# Design review of an antibody Fv against Lysin

The surface of Lysin covered by this antibody Fv was rich in lysine: a loop, the helical segments on either side of it, and one face of another helix.

Target sequence: MKKLILGLCLMFTAHLSYAVDCPELSISQKVNMLKAYQYGENNMGKGWGITLAAIALQESELGLKVENKKTHDYGIFQNHLKTVVKRNKISPNVAKKKLLKDFDYAAKETHKELEFWTKVHGQPKSKKTLQKVLASYNAGYSYKIPKAKKYSQDVYNNMKVIAQCEFATNISKVNHEKIKKV

Starting Fv: VH: QVQLQQSGPRLVRPSQTLSLTCAISGDSISNTDASWSWIRQSPSRGLEWLGRTFFLISWRNDYAVSVKSRITVNPDTSRNQFTLQLNSVTPEDTALYYCARSYPGDDYDQPVIDYWGQGTLVTVSS VL: QSALTQPASVSGSPGQSITISCTGTSSDSRFGRFVSWYQQHPDKAPKVLLYEVSKRASGVSSRFSGSKSGNTASLTISGLQAEDQADYHCSSLDRELFVVFGGGTKLTVL

Predicted complex (target, then binder):
């Protein structure tokens, strides 16, 4: 009797796990998710909003962890400082401040990086192609190493969570109501 | 191992809608690494890729510019099939129509057409 | 009108080598690498021979090889056999990364 009850509970728990894997987000995280979603959809094309939000979740927990002083990655998308300095021909201090304080600047730098990798691997018309682009966002040409593959899978899983939990829809409702009351 | 079986009418009148079905065995239409295309072949234009459907988080479509205003490619996950609808056909749409699977290549993940259906000759005539 | 140009026909004798050209592929090294070749026997669907310029699909004989120089890709068939008599199609991607086919080449063996 106890073994049969445990077997049923395990199957029931597996079903509930799929149904309740939606993380709780703070209001600031929800705002950042909406900003990333809107930037991606408006500037990068259909489907990029969820991808950009998933990168932000992976890289900074949607703005909770914006500085990595060991690797010199900064902002909601963890843009690499040397890359931004070289691309824009600005000082490191100016670049770091923009990456930390200017969402659109950080999103635009991430957009440029992803554009480069879609030219290298192709437009993401499959999971395999999308995961190579995401792996390269983390590790450049070393996209085949285990760490880069894990990163790409984690971002892909974030994309599934964001789509299933309708965070973009819920965030749109919260922001719309906030704007109306102001 | 993957097989694509086509069906649909072979004669269509001008101004009507051409509709074809492609049944998939040995793979799933929801395979996130694959895309599912329609291609036609005629003496005057040779092989012509028309469009595709694929599943990447959500269902997506790419349509060739030449037919974009008239084409729809729809997945049917319950029957493991996909369809072609081409509206407002003319005699110039007379062709041998193929469905096909595309799969990414090794080093450069661009679609490679690796499986083709048997072909359906569709004649557009009054 | 095809964006990729192939000769309408080529011929060769058994045991010879022949080359089929495909002109109009991109000179940009990233887009120019997406060249594929398909073999089509009469009344049959095409089947893939080569992809990414020179890689052979599973089960394809090493007699089939591919190369690219500038905007021209080439399919070479060595040791011609009667069964190689078929139509051959090149394909690549357009600027919007959609599939583009060449006009096709009829290979006659004899």

All structures and effects described come from computational prediction, not measurement, and real binding may differ. Residues are numbered sequentially along each chain, not by an antibody scheme.

At the start, heavy-chain CDR-H1 met target Lys127 and Lys128, and CDR-H3 met Lys128, Thr129 and Lys132. CDR-H2 stretched from target Lys125, which formed a salt bridge with heavy-chain framework residue Asp62, to the helix bearing Tyr156, Met159 and Lys160. The light chain touched target Lys119, Val120 and Gln123. This design was the current lead as the trials began.

## Trial 1: heavy-chain p.Ile57His

Histidine replaced CDR-H2 Ile57, which lay against target Tyr156, Met159 and Lys160. The edit was predicted to be very harmful and was dropped. The variant could not be placed reliably on the target, so its contacts were unknown. A rigid, polar ring may have fitted poorly against this largely nonpolar patch.

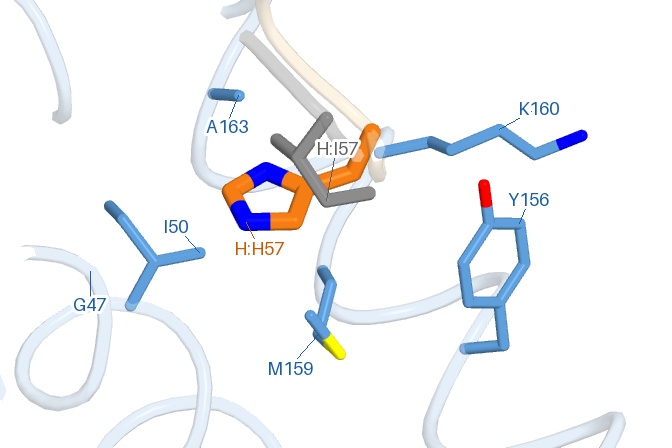
Heavy-chain p.Ile57His, with the old side chain in gray, the new one in orange, and target residues including Tyr156, Met159 and Lys160 in blue. Only one of the repeated predictions is pictured each time, with dashes for its possible hydrogen bonds; some don't hold up in repeat predictions, and the text doesn't count them.

## Trial 2: light-chain p.Leu97Asp

Leu97 in CDR-L3 rested on Gln123 of the target loop. Aspartate there was predicted to be very helpful, and the variant became the current lead. Asp97 kept the contact and added a hydrogen bond to the Gln123 backbone, while light-chain Arg33 gained one to the backbone of target Lys119. A small acid probably suited this polar, positively charged loop better than leucine, whose side chain cannot hydrogen bond.

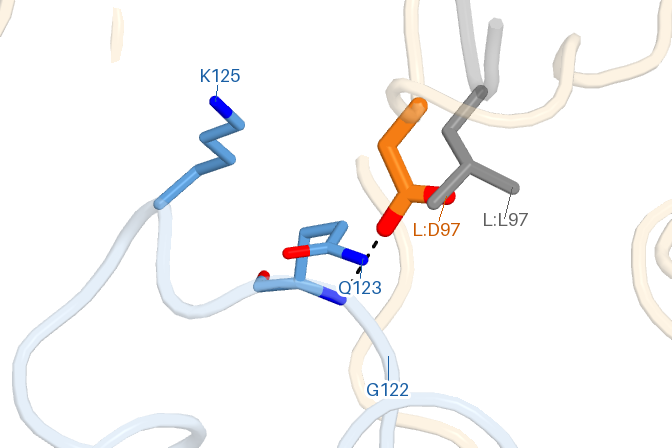
Light-chain p.Leu97Asp with target Gly122, Gln123 and Lys125.

## Trial 3: heavy-chain p.Ser58Arg

Ser58 in CDR-H2 had no consistent contact with the target. Changing it to arginine was predicted to be harmless but no improvement, so the current lead stood. Arg58 reached target Ile50, a contact perhaps too peripheral to matter.

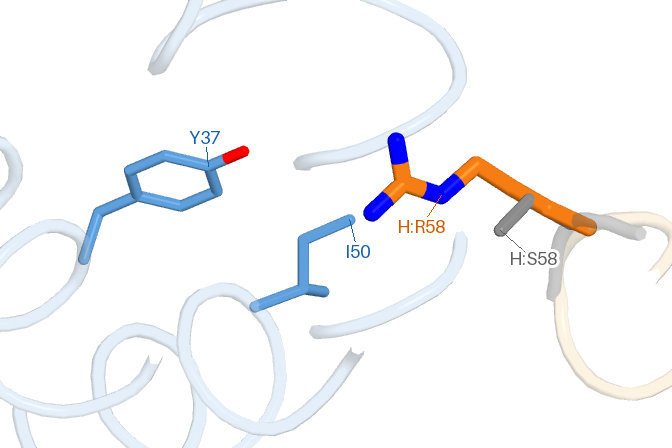
Heavy-chain p.Ser58Arg with target Tyr37 and Ile50.

## Trial 4: heavy-chain p.Arg52Tyr

Tyrosine replaced CDR-H2 Arg52, which touched target Lys125 and brought two positive charges close together. Predicted to be strongly harmful, the edit was not kept. Tyr52 touched and hydrogen bonded to Lys125, and light-chain Asp97 gained a backbone hydrogen bond to the same lysine. However, heavy-chain Asp62 lost its salt bridge to Lys125, which may have cost more than relieving the repulsion gained.

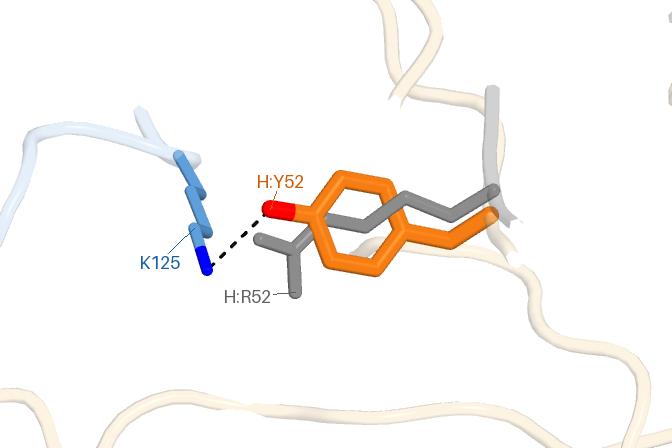
Heavy-chain p.Arg52Tyr beside target Lys125.

## Trial 5: heavy-chain p.Ile57Ala

This edit shortened the CDR-H2 isoleucine facing target Tyr156, Met159 and Lys160. Alanine was predicted to be harmless, though it did not displace the current lead. It still touched Met159 and Lys160, and its backbone hydrogen bonded to Tyr156. Heavy-chain Arg60 gained a bond to the target Gly47 backbone, while heavy-chain Leu56, Asp106 and Asp109 lost contacts with target Leu130, Lys132 and Thr129, respectively. The site apparently accommodated a small nonpolar residue more readily than histidine.

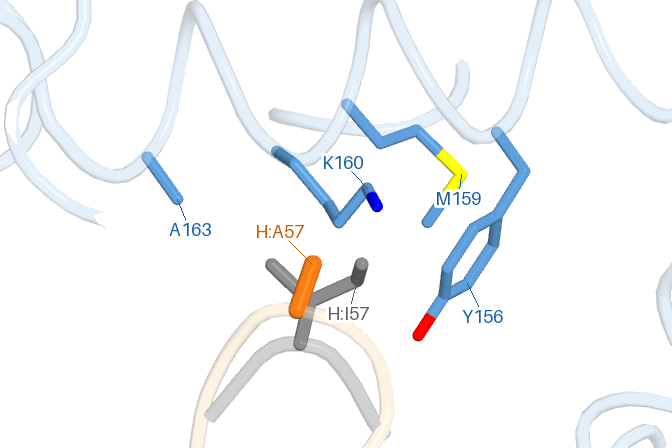
Heavy-chain p.Ile57Ala with target Tyr156, Met159, Lys160 and Ala163.

## Trial 6: heavy-chain p.Tyr108Thr

Tyr108 in CDR-H3 only grazed target Val120 and His121. The prediction for threonine was neutral, and tyrosine stayed. Thr108 retained a faint contact with His121, suggesting that the aromatic ring had contributed little.

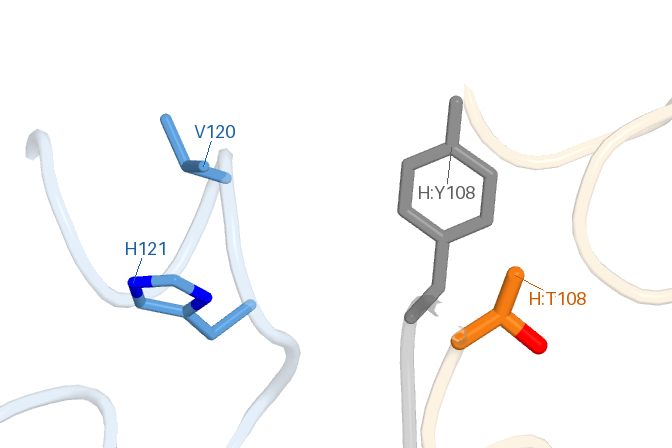
Heavy-chain p.Tyr108Thr near target Val120 and His121.

## Trial 7: heavy-chain p.Ala34Glu

Glutamate replaced CDR-H1 Ala34, which made no stable target contact. The edit was predicted to be harmless, without a benefit to carry forward. Glu34 did not engage the target either. Heavy-chain Asp106 moved its backbone hydrogen bond from target Lys132 to Lys128, and heavy-chain Pro104 lost touch with Lys128. Negative charge without a partner seemed to offer little, even against this basic surface.

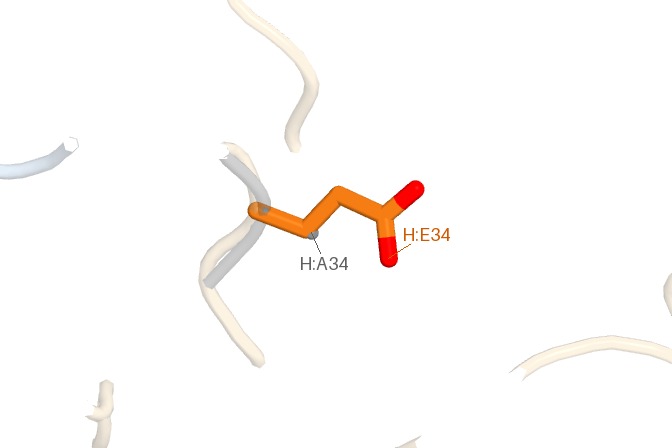
Heavy-chain p.Ala34Glu, with no target residue near enough to be drawn.

## Trial 8: heavy-chain p.Leu56Pro

Leu56 in CDR-H2 nestled against target Ser126, Lys127 and Leu130, where the loop entered a helix. Proline was predicted to be severely harmful and was set aside. No dependable arrangement of the complex emerged. Proline lacks leucine's reach and constrains the backbone, either of which could have disturbed the fit.

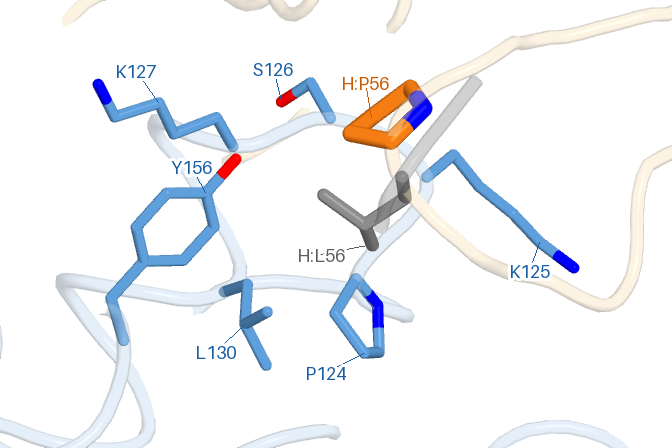
Heavy-chain p.Leu56Pro with target residues including Ser126, Lys127 and Leu130.

## Trial 9: heavy-chain p.Leu56Tyr

The same leucine, in contact with target Ser126, Lys127 and Leu130, was next changed to tyrosine. This too was predicted to be very harmful, and leucine remained. The binding position was again uncertain, but a larger ring with a polar tip may not have fitted. Together, the two variants suggested a need for leucine's size and shape.

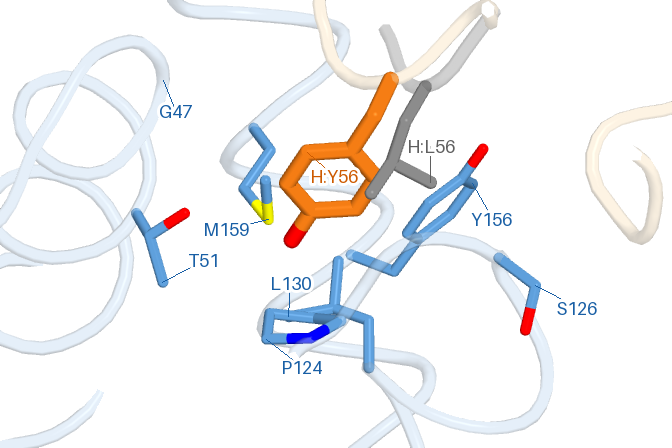
Heavy-chain p.Leu56Tyr overlaid on the earlier design's pose, with target residues including Ser126, Leu130 and Tyr156.

## Trial 10: light-chain p.Arg30Gln

In the current lead, CDR-L1 Arg30 lay against target Lys119 and hydrogen bonded to the Thr118 backbone. Glutamine was predicted to make no appreciable difference and was not adopted. It lost the bond and only brushed Lys119, so those contacts were probably dispensable.

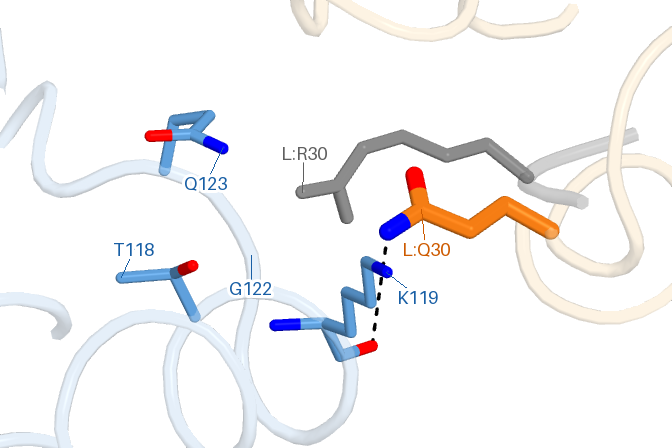
Light-chain p.Arg30Gln with target Thr118, Lys119, Gly122 and Gln123.

## Trial 11: heavy-chain p.Asp106Asn

Asp106 in CDR-H3 hydrogen bonded through its backbone to target Lys132. Swapping its acid for an amide was predicted to be harmless, leaving the current lead in place. The Asn106 backbone bonded to target Lys128 instead, and light-chain Arg33 lost its bond to target Lys119. Contact through the backbone may explain why charge mattered little in this design.

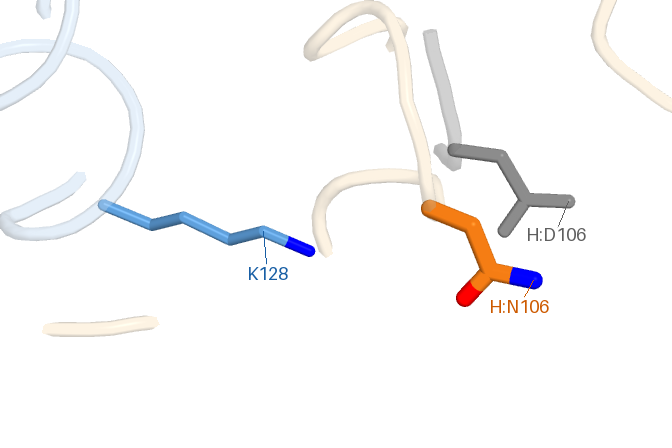
Heavy-chain p.Asp106Asn beside target Lys128.

## Trial 12: light-chain p.Arg95Tyr

Tyrosine replaced CDR-L3 Arg95, which made only glancing contact with target Gln123. The predicted effect was neutral, and the edit was left out. Tyr95 skimmed target Lys119 instead, and neither residue seemed engaged enough to matter.

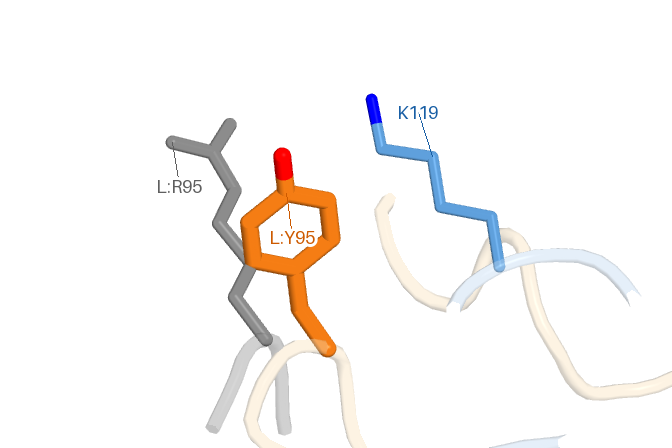
Light-chain p.Arg95Tyr near target Lys119.

## Trial 13: heavy-chain p.Thr32Glu

Thr32 in CDR-H1 leaned on target Lys127, their backbones joined by a hydrogen bond. Glutamate was predicted to be helpful, and it joined light-chain Asp97 in the current lead. Glu32 preserved both interactions and also reached target Tyr156, touching it and forming a hydrogen bond. The gain probably came from its extra length, which brought an acceptor to the tyrosine, and perhaps from negative charge beside Lys127.

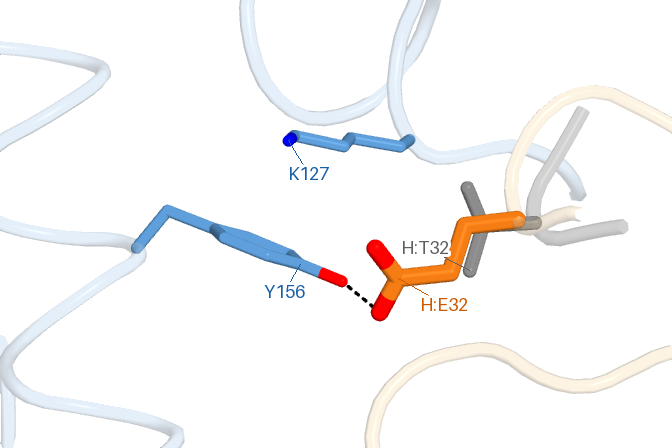
Heavy-chain p.Thr32Glu with target Lys127 and Tyr156.

## Trial 14: heavy-chain p.Pro104His

Histidine replaced CDR-H3 Pro104, which sat against target Lys128. Predicted to be helpful, the edit was added to the current lead. His104 contacted target Ser126, Lys128 and Thr129, hydrogen bonding to the serine and threonine through its ring and to the lysine through its backbone. Heavy-chain Asp33 and Asp106 both gained salt bridges to Lys128, although heavy-chain Gly105 lost a backbone bond to it and heavy-chain Asp109 no longer rested on Thr129. The richer polar network likely outweighed those losses.

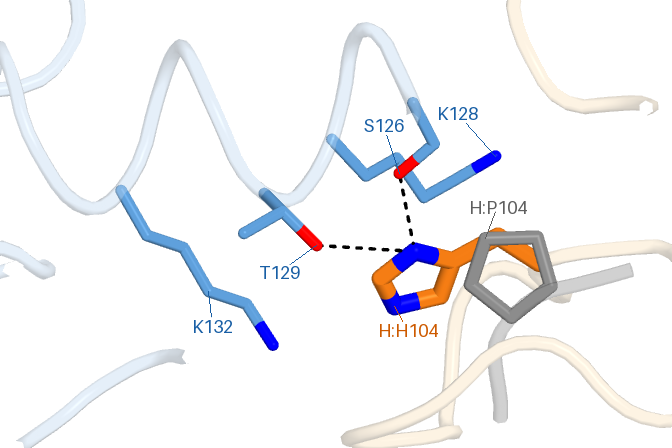
Heavy-chain p.Pro104His with target Ser126, Lys128, Thr129 and Lys132.

## Trial 15: heavy-chain p.Arg52Trp

Arg52 in CDR-H2 still held its positive charge near target Lys125. Tryptophan was predicted to be harmless but no better, so arginine stayed. Trp52 lay against Lys125. Heavy-chain His104 also gained contact with that lysine but lost its hydrogen bonds to target Lys128 and Thr129, while heavy-chain Leu56 and Gly105 picked up target Pro124 and Lys132, respectively. Unlike tyrosine, tryptophan spared the heavy-chain Asp62 salt bridge, which may be why it was tolerated.

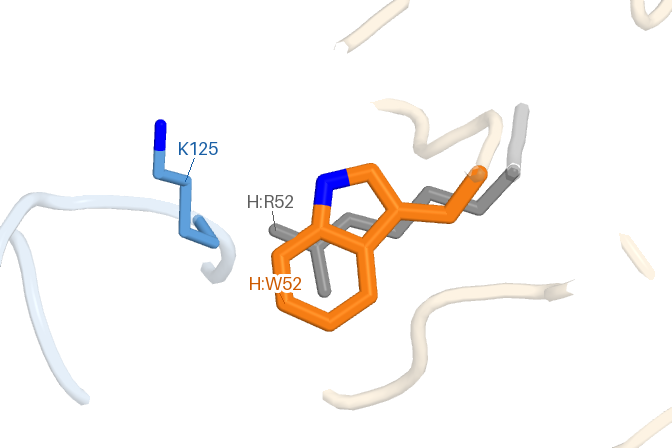
Heavy-chain p.Arg52Trp beside target Lys125.

## Heavy-chain p.Thr32Glu/p.Pro104His with light-chain p.Leu97Asp

The variant from trial 14 ranked highest in the series and was predicted to be far better than the start.

Final Fv: VH: QVQLQQSGPRLVRPSQTLSLTCAISGDSISNEDASWSWIRQSPSRGLEWLGRTFFLISWRNDYAVSVKSRITVNPDTSRNQFTLQLNSVTPEDTALYYCARSYHGDDYDQPVIDYWGQGTLVTVSS VL: QSALTQPASVSGSPGQSITISCTGTSSDSRFGRFVSWYQQHPDKAPKVLLYEVSKRASGVSSRFSGSKSGNTASLTISGLQAEDQADYHCSSLDREDFVVFGGGTKLTVL

Its interface was modelled with confidence and included a salt bridge from heavy-chain Glu32 to target Lys127.

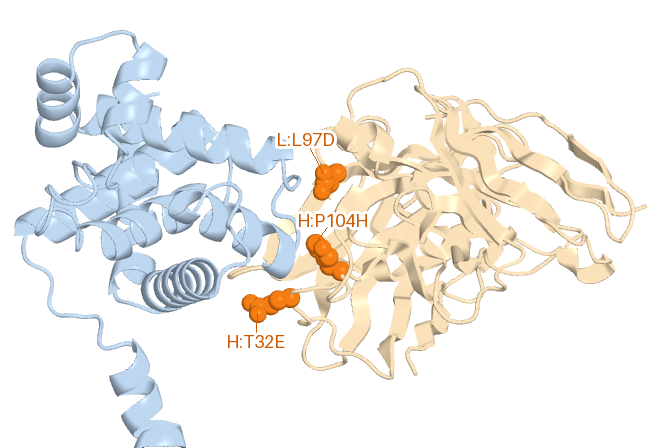
The whole final complex, with Lysin in pale blue, the Fv in pale orange and the side chains that differ from the start as orange spheres.

## What this Lysin surface wanted from a binder

The predictions favored acidic and hydrogen-bonding side chains with a specific partner in reach: light-chain Asp97 at the target Gln123 backbone, heavy-chain Glu32 at target Lys127 and Tyr156, and heavy-chain His104 at target Ser126 and Thr129. Other heavy-chain acids paired with target lysines: Asp62 with Lys125, Asp33 and Asp106 with Lys128, and Asp109 with Lys132. Of those four, only Asp106 was edited, and that was before its bridge formed.

In CDR-H2, the predictions favored aliphatic residues, with leucine at heavy-chain position 56 and isoleucine or alanine at 57. They argued against proline or tyrosine at 56, histidine at 57, and tyrosine at 52, where keeping the Asp62 salt bridge seemed more important than removing a like charge. Edits at loosely engaged positions, namely heavy-chain 34, 58 and 108 and light-chain 95, brought no predicted gain.